# Shaping a minibinder for a Streptomyces oxidoreductase

The target is an FAD dependent oxidoreductase domain-containing protein from Streptomyces. The site centres on a helix that mixes small alanines with long, charged side chains, bordered by several loops and part of a strand.

Target sequence: MVRESMMRVAVVGSGALGAAVADELVRRGLSVVVCTAEESRPPVTDVAFGWLNSHGSAAEPPSGARDRDELARSLGALRNVTATPPLRGVITWNGAVSWASTAAATARFAEQSGSGVATVEAEALRQILPGLRVAPPVVAHASDEGMVEPDDLRRAFLARARAGGATVVAIRVDRIRARRAGGYELQGTGAALVVDRIVLACGTGLPALAEQLGEHIEVPGVPAARFTFTAPELRLDRVVSTPAFEIRPSARHGFVGAEDVVPGEAETATRARVRASLSAVREAFGLPQEPVLGDVTIGVRPIPAGDGVLCAPLASAPGVVALAAHPGVTLAASLALRAAEQLGNP

Starting binder sequence: GDYDFDDSDDFDEDNRELARKAFDLALEKLKEDFKAKPVGKFAAEIEYEGEDYVVAINADDLEDGSIEYKLYLFKDDEIIMKGKLKR

The two are predicted to dock like this:
Amino acid sequence: MVRESMMRVAVVGSGALGAAVADELVRRGLSVVVCTAEESRPPVTDVAFGWLNSHGSAAEPPSGARDRDELARSLGALRNVTATPPLRGVITWNGAVSWASTAAATARFAEQSGSGVATVEAEALRQILPGLRVAPPVVAHASDEGMVEPDDLRRAFLARARAGGATVVAIRVDRIRARRAGGYELQGTGAALVVDRIVLACGTGLPALAEQLGEHIEVPGVPAARFTFTAPELRLDRVVSTPAFEIRPSARHGFVGAEDVVPGEAETATRARVRASLSAVREAFGLPQEPVLGDVTIGVRPIPAGDGVLCAPLASAPGVVALAAHPGVTLAASLALRAAEQLGNP
Amino acid sequence: GDYDFDDSDDFDEDNRELARKAFDLALEKLKEDFKAKPVGKFAAEIEYEGEDYVVAINADDLEDGSIEYKLYLFKDDEIIMKGKLKR
């Protein structure tokens, strides 16, 4: 009898991490059900910028002390799992250009990276970003990085998981209990489900569920903004991240930008900083007109306490793996592999 | 202070004196919130003469040790003046 091929796993949450785990578990021959809120509103991945970043940026999160080798391995994992249909072409691997406020800080991007990040000077920069008019003398060029629409990646993982036999059910899980006969019962939205194992990949909702199983976990929500804009003369094929702005092209939106949000900040102040970022884009690229702001989405990113990565079985319920991370999109493939291995060895 | 106001075409000249006052207030608030040279992106809600404004500030630490402030004055989510200050 092959126990792992008959094991039923619930994945709670359908963001980038949950979708990637569901895909990996199906590929390993497990029975997978994805529990997601039947919500017309986008999941937290709709505030993700979509930069597949291995070297950090000027806006590195305060809680994000990350192993740079792990980030580089995560890009490799993403390349591997997205190399074949239906995920082929979801990620655009055009690299990124970034700089910090000083040349020394910019040089540290290359020094702290495992590989694929170099400092470049103005002549090489003009070949990489020919439209850029104003930049410091030295910038970082991360040629192995990429960009993605986070919702496209999430949906592509879910679609492949479903093609392999996963089911997606509209259950907002609000209760979990361990069963005396073994396994777990999940309840929510007037429904119940019995499974052998669980992956909790529900962002800031994870601590409340873990506590029901006797485990104290901290996954605070850190506010962030994502915005869209148009600028007809802007020619941009990759991520550019600077102290003043962080932007990329988007087939869906023209261009997408990211903006940190100060906790407690009024929405009008956040919008003003977004518009100031667009004015900085205009100056940096020598645009004839202010870029036209589209939508601004303000939300929270689940960032686990400590180093920003949580991928471990619960001590009090070893058949339950807690999974949350920032950057979640970048780490999705590598953490899906880790979570799957942890479920195999409860 | 003595700001270099953006005089490129779209801004009402009458907004220069308003902007000088709003920028001064915003920079004073920024200095009270930070004990050292502030660098980064900030915004301040400003009330002046019964009206509400927002000032956004991009403060950049230049190689020569000075700070360049780029300041943006907003009324009702619309930019009405830009200025620069270097210290």
């Amino acid at each position: 009898m092959v126990r792992e091929s008959m094991m039923r796993v619930a994945v709670v949450g359908s963001g980038a991490l949950g979708a990637a785990v569901a895909d990996e578990l199906v590929r390993r021959g497990l029975s997978v059900v994805v529990c997601t809120a039947e919500e017309s509103r986008p999941p937290v991945t709709d505030v993700a910028f979509g930069w597949l970043n291995s070297h950090g940026s000027a806006a590195e999160p305060p809680s994000g002390a990350r192993d740079r080798d792990e980030l580089a391995r995560s890009l490799g994992a993403l390349r591997n799992v997205t190399a074949t249909p239906p995920l082929r072409g979801v990620i655009t691997w055009n690299g990124a250009v970034s700089w910090a406020s000083t040349a020394a800080a910019t040089a540290r991007f290359a020094e702290q990276s495992g590989s694929g990040v170099a400092t470049v000077e103005a002549e090489a920069l003009r070949q990489i970003l020919p439209g850029l008019r104003v930049a410091p003398p030295v910038v970082a060029h991360a040629s192995d990085e990429g960009m993605v629409e986070p919702d496209d990646l999430r949906r592509a993982f879910l679609a492949r998981a479903r093609a392999g036999g996963a089911t997606v059910v509209a259950i907002r899980v609000d209760r979990i209990r361990a069963r005396r006969a073994g396994g777990y019962e999940l309840q929510g939205t007037g429904a119940a489900l019995v499974v052998d194992r669980i992956v909790l990949a529900c962002g800031t909702g994870l601590p409340a569920l873990a506590e029901q199983l006797g485990e104290h976990i901290e996954v605070p929500g850190v506010p962030a903004a994502r915005f869209t804009f148009t600028a007809p003369e802007l020619r941009l094929d990759r991520v550019v991240s600077t102290p003043a702005f962080e932007i990329r092209p988007s087939a869906r939106h023209g261009f997408v930008g990211a903006e940190d949000v100060v906790p407690g900040e009024a929405e009008t102040a956040t919008r003003a900083r977004v518009r100031a970022s667009l004015s900085a884009v205009r100056e940096a690229f020598g645009l004839p007109q202010e870029p036209v702001l589209g939508d601004v989405t303000i939300g929270v990113r689940p960032i686990p306490a400590g180093d920003g990565v949580l991928c471990a079985p619960l001590a009090s319920a070893p058949g339950v793996v807690a999974l949350a991370a920032h950057p979640g999109v970048t780490l999705a493939a590598s953490l899906a592999l880790r979570a799957a291995e942890q479920l195999g060895n409860p | 202070g003595d700001y270099d106001f953006d005089d490129s075409d779209d801004f009402d000249e009458d907004n220069r004196e308003l902007a000088r006052k709003a920028f001064d207030l915003a920079l004073e608030k920024l200095k009270e919130d930070f004990k050292a040279k502030p660098v980064g992106k900030f915004a301040a809600e400003i009330e002046y003469e019964g009206e509400d404004y927002v000032v956004a500030i991009n403060a950049d630490d230049l190689e020569d040790g000075s700070i360049e402030y780029k300041l943006y004055l907003f009324k009702d989510d619309e930019i009405i003046m830009k200025g620069k200050l270097k210290r």

The binder has 87 residues, so every residue numbered above 100 below belongs to the target. Each variant is made from the best design so far, called the parent, and compared with it. Nothing here is measured in the lab; all structures and binding effects are a model's predictions.

## The acidic loop and the face of the sheet

Q: The binder's Asp10 lies in a loop and has no lasting contact with the target. Is D10E a replacement I'd regret ordering?

A: No, it is predicted to improve binding, and this variant becomes the parent. Glu10 forms a salt bridge with the target's Arg282. The extra methylene group may make that positive charge easier to reach.

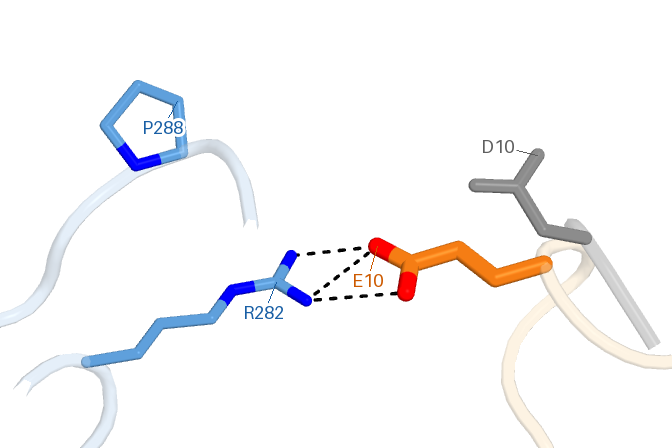
D10E is shown near Arg282 and Pro288, with the old side chain gray, the new one orange and the target's residues blue. In every panel, a dashed line is a polar contact in that particular model; some don't hold up in repeat predictions, and the text doesn't count them.

Q: Phe74, on the binder's third strand, rests against the target's Ala272 and Arg275. Is the F74W variant likely to gain or lose affinity?

A: It is predicted to lose a great deal, so Phe74 stays. The model cannot place this variant reliably. Tryptophan's double ring may be too bulky for the space between the binder's sheet and the target's helix.

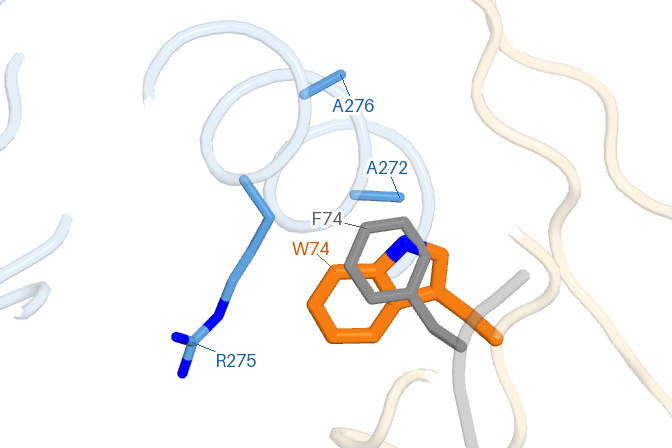
F74W is shown with target residues Ala272, Arg275 and Ala276.

Q: In the parent, Glu10 pairs with Arg282, second-strand Val54 leans on Ala272, and loop residue Glu63 hydrogen-bonds to the backbone of Ala103. Phe34, in the binder's helix, has no steady target partner. Do E10D, F34M, V54A and E63D together reduce binding?

A: Yes, predicted binding falls sharply, and the parent stands. Asp10 keeps the salt bridge and Met34 stays out of the interface. Ala54 only grazes Thr268 and Ala272, as Asp63 does Thr102 and Ala103. Shortening those two side chains is a plausible cause, though neither is tested alone.

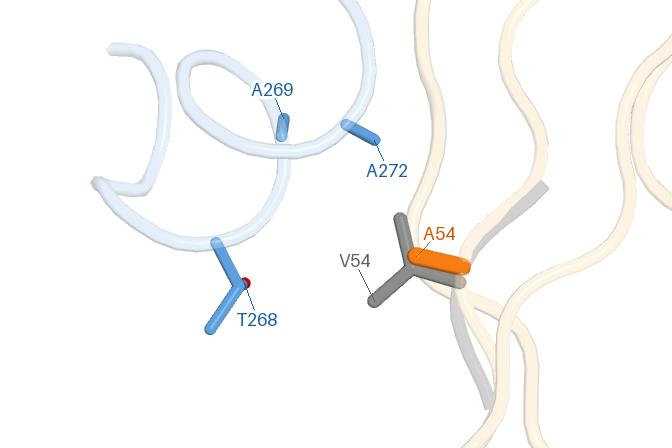
V54A is shown with target residues Thr268, Ala269 and Ala272.

Q: The binder's Phe74 still lies against Ala272 and Arg275. Could F74M cost the binder some of its grip?

A: No, the modelled grip tightens, and Met74 is carried forward. It meets the same two residues, while the binder's Ile79 now settles against Arg275. A slimmer, flexible side chain probably fits here more easily than a rigid ring.

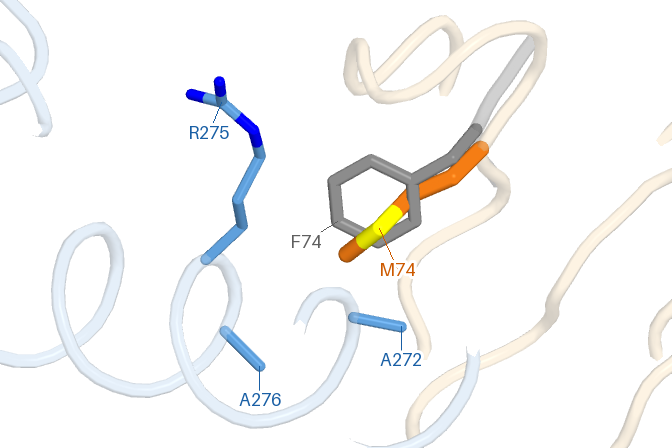
F74M is shown with target residues Ala272, Arg275 and Ala276.

Q: First-strand Ala43 sits against Ala269, and second-strand Asn58 brushes Ala244, Ala276 and Ala280. Glu63 bonds to the Ala103 backbone, and Met74 contacts Ala272 and Arg275. Does a variant with A43L, N58E, E63D and M74F hold on more tightly?

A: Seemingly not; its predicted grip is far looser, and it is set aside. No dependable bound arrangement emerges. Restoring phenylalanine undoes an earlier gain, and leucine may crowd the target's helix, but the four effects cannot be separated.

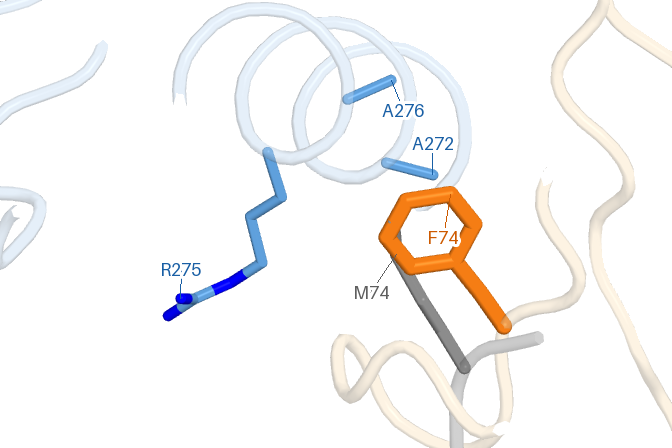
M74F is shown with target residues Ala272, Arg275 and Ala276.

## The rim and the later strands

Q: Asp61, on the binder's second strand, touches Ser101 in a target loop. Does the binder bind better with D61E?

A: No, predicted binding is about the same, so Asp61 remains. Glu61 only skims Ser101 and Thr102. The charge is unchanged, and the added length seems to find no useful partner.

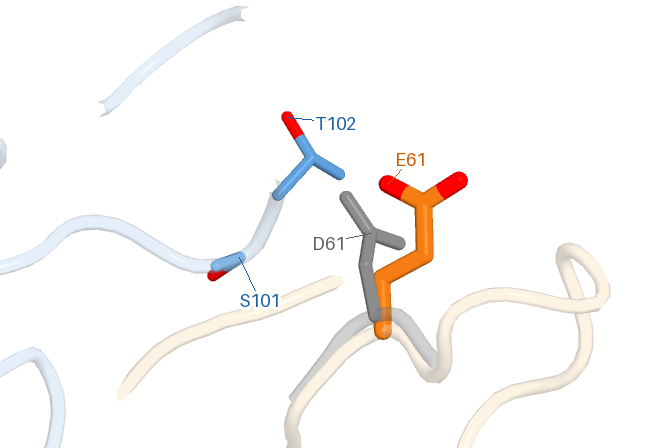
D61E is shown with target residues Ser101 and Thr102.

Q: Ile79, on the binder's fourth strand, lies against Arg275. Would I regret ordering I79Y?

A: Probably; binding is predicted to worsen, and Ile79 is kept. Tyr79 still contacts Arg275, adds a hydrogen bond to its backbone, and both touches and hydrogen-bonds to Glu290. These contacts do not explain the loss, a reminder that added hydrogen bonds need not improve a design.

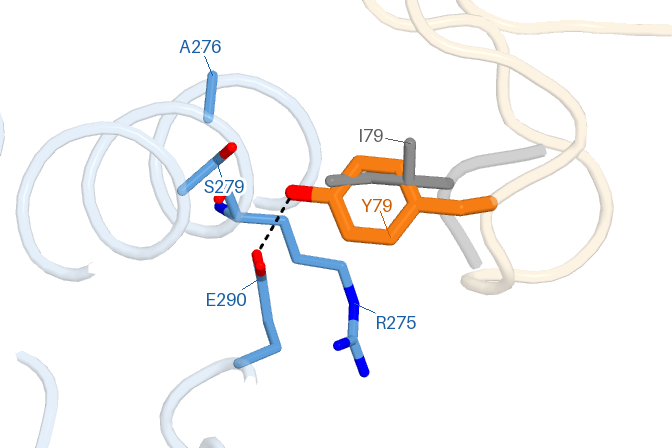
I79Y is shown with target residues Arg275, Ala276, Ser279 and Glu290.

Q: The binder's third-strand Tyr72 covers Ala276 and Ser279. Should the Y72V variant gain or lose affinity?

A: It is expected to lose affinity, so the parent keeps Tyr72. Val72 reaches Ala276 but not Ser279. The binder's Lys84 picks up a salt bridge with Glu283, which apparently cannot make up for the ring's broader coverage of the helix.

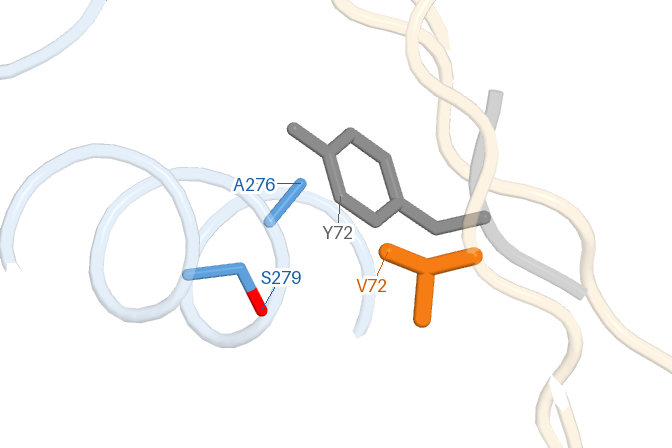
Y72V is shown with target residues Ala276 and Ser279.

Q: Glu32, in the binder's helix, has no steady target contact, while first-strand Glu45 hydrogen-bonds to Thr268. Loop residue Asp77 forms salt bridges with Arg271 and Arg275, plus a backbone hydrogen bond to Arg275. Fourth-strand Lys82 bonds to Ser279 and pairs with Glu290, close to the like charge of Arg282. Do E32K, E45K, D77G and K82S reduce binding?

A: Yes, the predicted reduction is large, and none is kept. The model finds no convincing way to seat the binder. Removing several polar partners at once, while adding positive charge opposite an arginine-rich helix, is a likely cause, though no single replacement can be blamed.

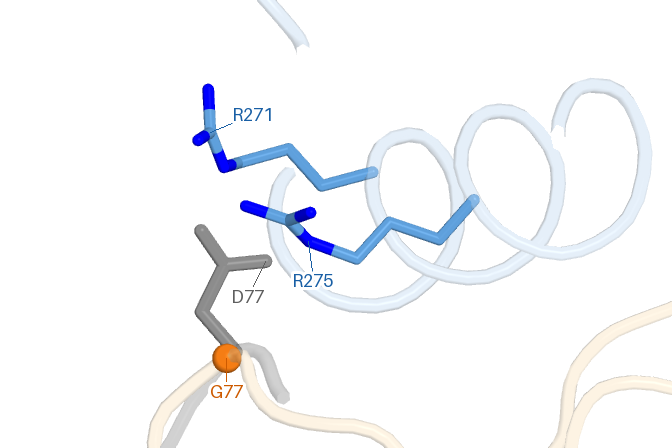
D77G is laid onto the parent's pose beside target residues Arg271 and Arg275.

## The sheet against the target's helix

Q: Ala22, in the binder's helix, makes no regular target contact, and first-strand Phe42 just brushes Arg273. Val54 and Met74 both meet Ala272, with Met74 also reaching Arg275. Could A22V, F42Y, V54T and M74V cost the binder some grip?

A: No, the computed grip tightens, and all four enter the parent. Val22 stays outside the interface, and Tyr42 still only brushes Arg273. Thr54 and Val74 both rest on Ala272, and the binder's Glu45 gains a hydrogen bond to the Ala269 backbone. Compact, beta-branched residues suit strands and may seat the sheet better, but the credit belongs to the group.

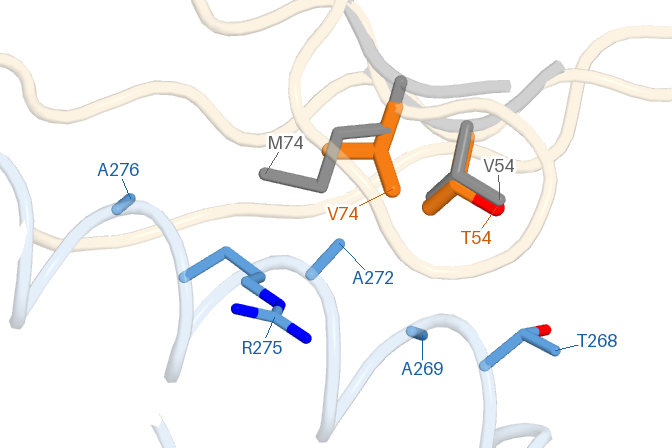
V54T and M74V are shown with target residues Thr268, Ala269, Ala272, Arg275 and Ala276.

Q: The binder's Glu45 now bonds to Thr268 and Ala269, and Asp61 skims Ser101 and Thr102. Tyr72 covers Ala276 and Ser279, and Asp77 pairs with Arg271 and Arg275. Does a variant carrying E45S, D61S, Y72L and D77Y hold on more tightly?

A: Seemingly not; its modelled grip loosens, and the parent stays. Ser45 hardly reaches Thr268, Ser61 grazes Ser101, and Leu72 contacts Arg275 and Ala276. Tyr77 lies against Thr268 and Arg271, keeping the backbone bond to Arg275 but losing the salt bridges. The binder's Val74 also slips off Ala272. The lost contacts probably outweigh the new ones, though their individual shares are unknown.

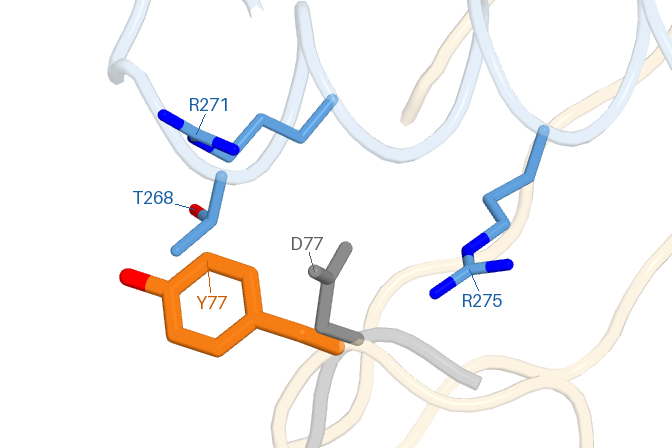
D77Y is shown with target residues Thr268, Arg271 and Arg275.

Q: First-strand Lys41 lies against Ala244, hydrogen-bonds to its backbone and to Ser277, and pairs with Glu259. Ala43 meets Ala269, second-strand Ala56 meets Ala272 and Arg273, and Tyr72 covers Ala276 and Ser279. Is binding better with K41I, A43Y, A56E and Y72D?

A: No, it is predicted to be far worse, and the variant is dropped. Its placement is too uncertain to read contacts from. Isoleucine cannot supply lysine's polar bonds, larger residues may not fit where the alanines sit, and new acids may be partly buried. Any of these could contribute.

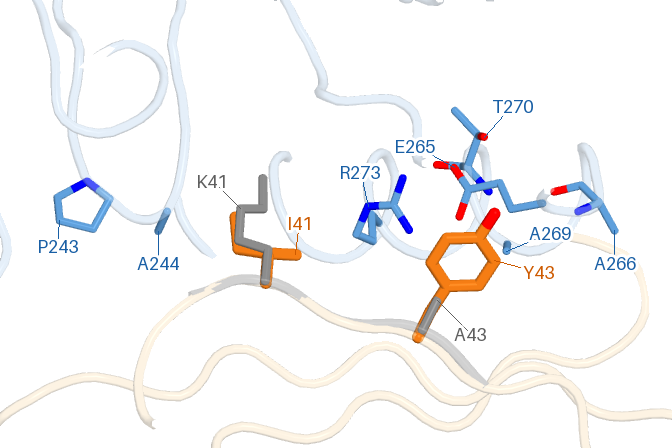
K41I and A43Y are laid onto the parent's pose near target residues including Pro243, Ala244, Ala269 and Arg273.

## Contacts around the edges of the helix

Q: The binder's Glu10 still forms its salt bridge with Arg282. Is E10D, on its own, something I'd regret ordering?

A: Not really; predicted binding is essentially unchanged, and Glu10 stays. Asp10 has no steady contact, but the binder's neighbouring Asp9 takes over the bridge. In this parent, the acidic loop seems able to satisfy Arg282 in more than one way.

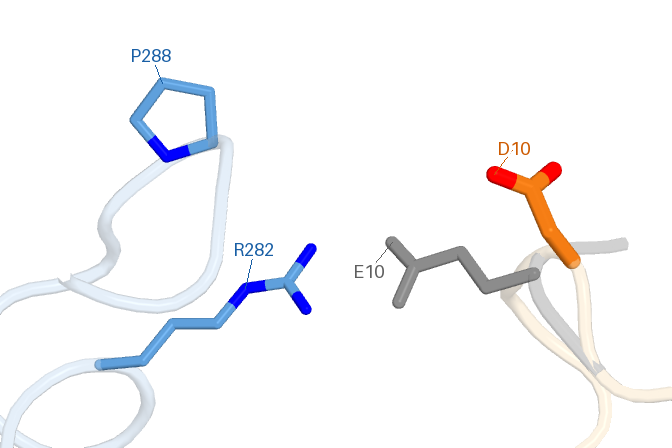
E10D is shown with target residues Arg282 and Pro288.

Q: The binder's loop residue Asp7 and helix residue Arg20 lack steady target contacts. Lys41 engages Ala244, Glu259 and Ser277, and Thr54 rests on Ala272. Is a variant with D7L, R20E, K41R and T54V likely to gain or lose affinity?

A: Likely neither; computed affinity holds, and the parent is retained. Leu7 and Glu20 remain uninvolved. Arg41 keeps the Ala244 contact and the Glu259 bridge, with its hydrogen bonding shifted to the Pro243 backbone. Val54 touches Thr268 and Ala272, while Glu45 loses its bond to Ala269. Preserving charge at position 41 and shape at 54 may explain the tolerance.

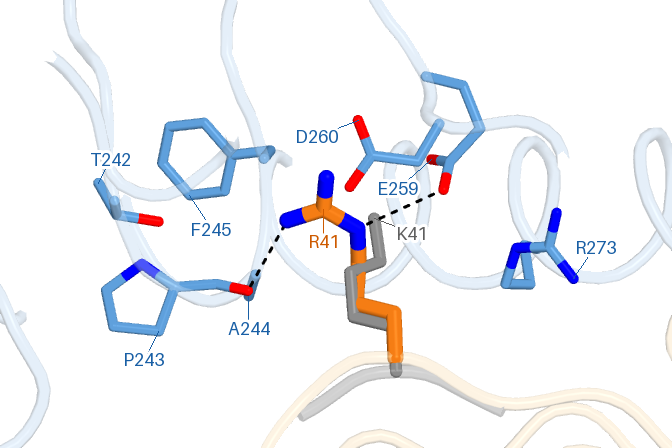
K41R is shown with target residues including Pro243, Ala244, Glu259 and Arg273.

Q: The binder's Asp61 makes only glancing contact with Ser101 and Thr102. Does D61N reduce binding?

A: No, binding holds in the prediction, and the parent is unchanged. Asn61 hydrogen-bonds to the Ser101 backbone. As with D61E, this edge position seems to matter little, perhaps because water competes for its bonds.

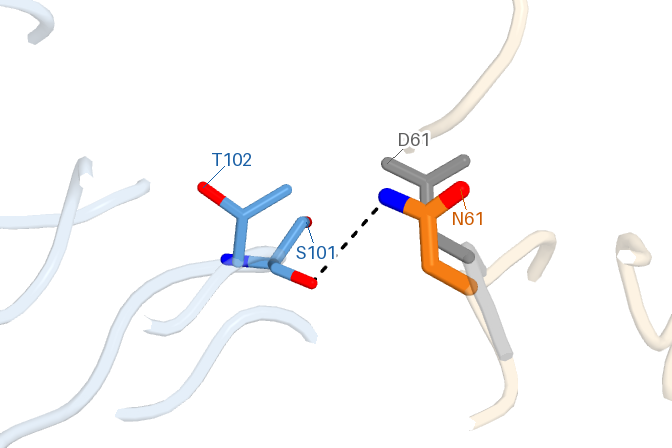
D61N is shown with target residues Ser101 and Thr102.

Q: In the parent, Lys41 links Ala244, Glu259 and Ser277, and Glu45 bonds to Thr268 and Ala269. Thr54 meets Ala272, and Asp61 skims Ser101 and Thr102. Could K41S, E45L, T54N and D61N cost the binder some grip?

A: Yes, the predicted grip loosens greatly, and none is carried forward. The model settles on no trustworthy complex. Since D61N alone is neutral, suspicion falls on the others: serine lacks lysine's reach and charge, leucine's side chain cannot hydrogen-bond, and asparagine suits a strand less well than threonine.

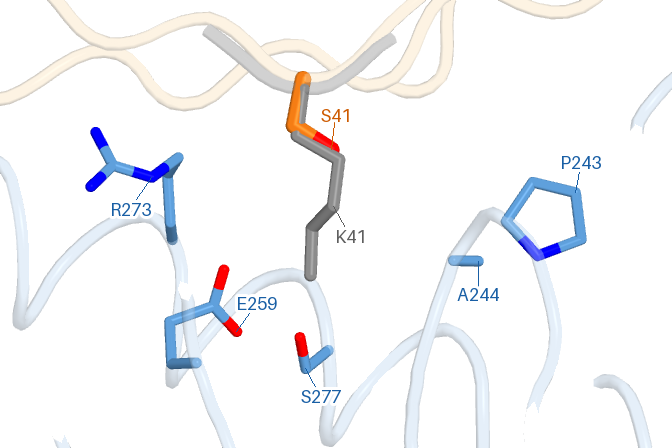
K41S is laid onto the parent's pose near target residues Pro243, Ala244, Glu259, Arg273 and Ser277.

Q: The binder's Asn58 lightly brushes Ala244, Ala276 and Ala280. Does the N58M variant hold on more tightly?

A: Seemingly not; its modelled grip stays similar, and Asn58 remains. Met58 nestles against those same alanines, a reasonable match for a nonpolar side chain. The contacts do not reveal why the closer fit brings no gain.

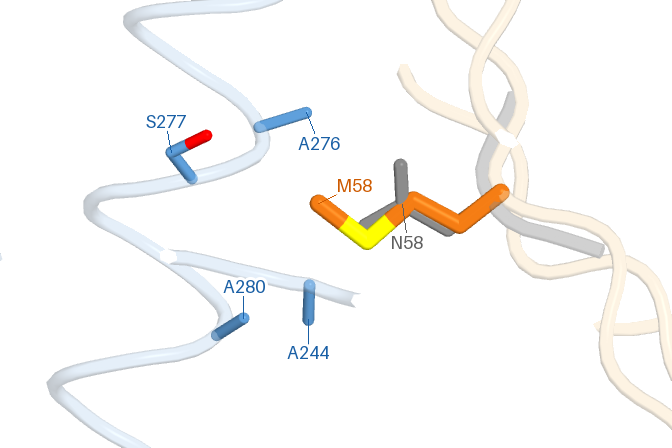
N58M is shown with target residues Ala244, Ala276, Ser277 and Ala280.

## The whole interface

The best design overall differs from the start by D10E, A22V, F42Y, V54T and F74V, the last by way of methionine. It is predicted to bind far better than the starting design, and its interface is modelled with confidence.

Final binder sequence: GDYDFDDSDEFDEDNRELARKVFDLALEKLKEDFKAKPVGKYAAEIEYEGEDYTVAINADDLEDGSIEYKLYLVKDDEIIMKGKLKR

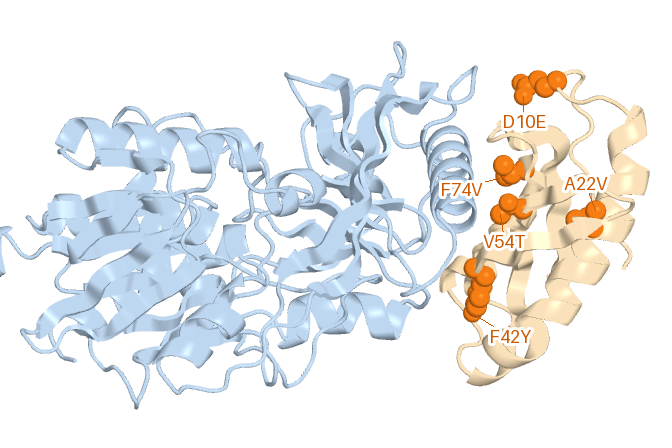
The final complex is shown with the target pale blue, the binder pale orange and the side chains that differ from the start as orange spheres.

The predictions favor a sheet of compact side chains facing the target's Ala269 and Ala272: alanine at binder positions 43 and 56, threonine or valine at 54, and valine or methionine at 74. Beside these, Tyr72 covers Ala276 and Ser279, and Ile79 rests against Arg275.

Around that centre, they favor matched polar partners. These are lysine or arginine at 41 for the target's Glu259, Glu45 for Thr268 and Ala269, Asp77 for Arg271 and Arg275, and an acid near position 10 for Arg282. The binder's Lys70 and Lys82 pair with Glu283 and Glu290. Support for positions 41, 43, 45, 54, 56, 77 and 82 comes only from contacts and combined replacements, and position 70 is never varied. Positions 58 and 61 accept the single replacements tried without benefit.

The predictions argue against aromatic bulk at 74, tyrosine at 79 and shrinking Tyr72. More tentatively, they also argue against enlarging the binder's interface alanines, trimming position 54 to alanine, or removing several charged contacts at once.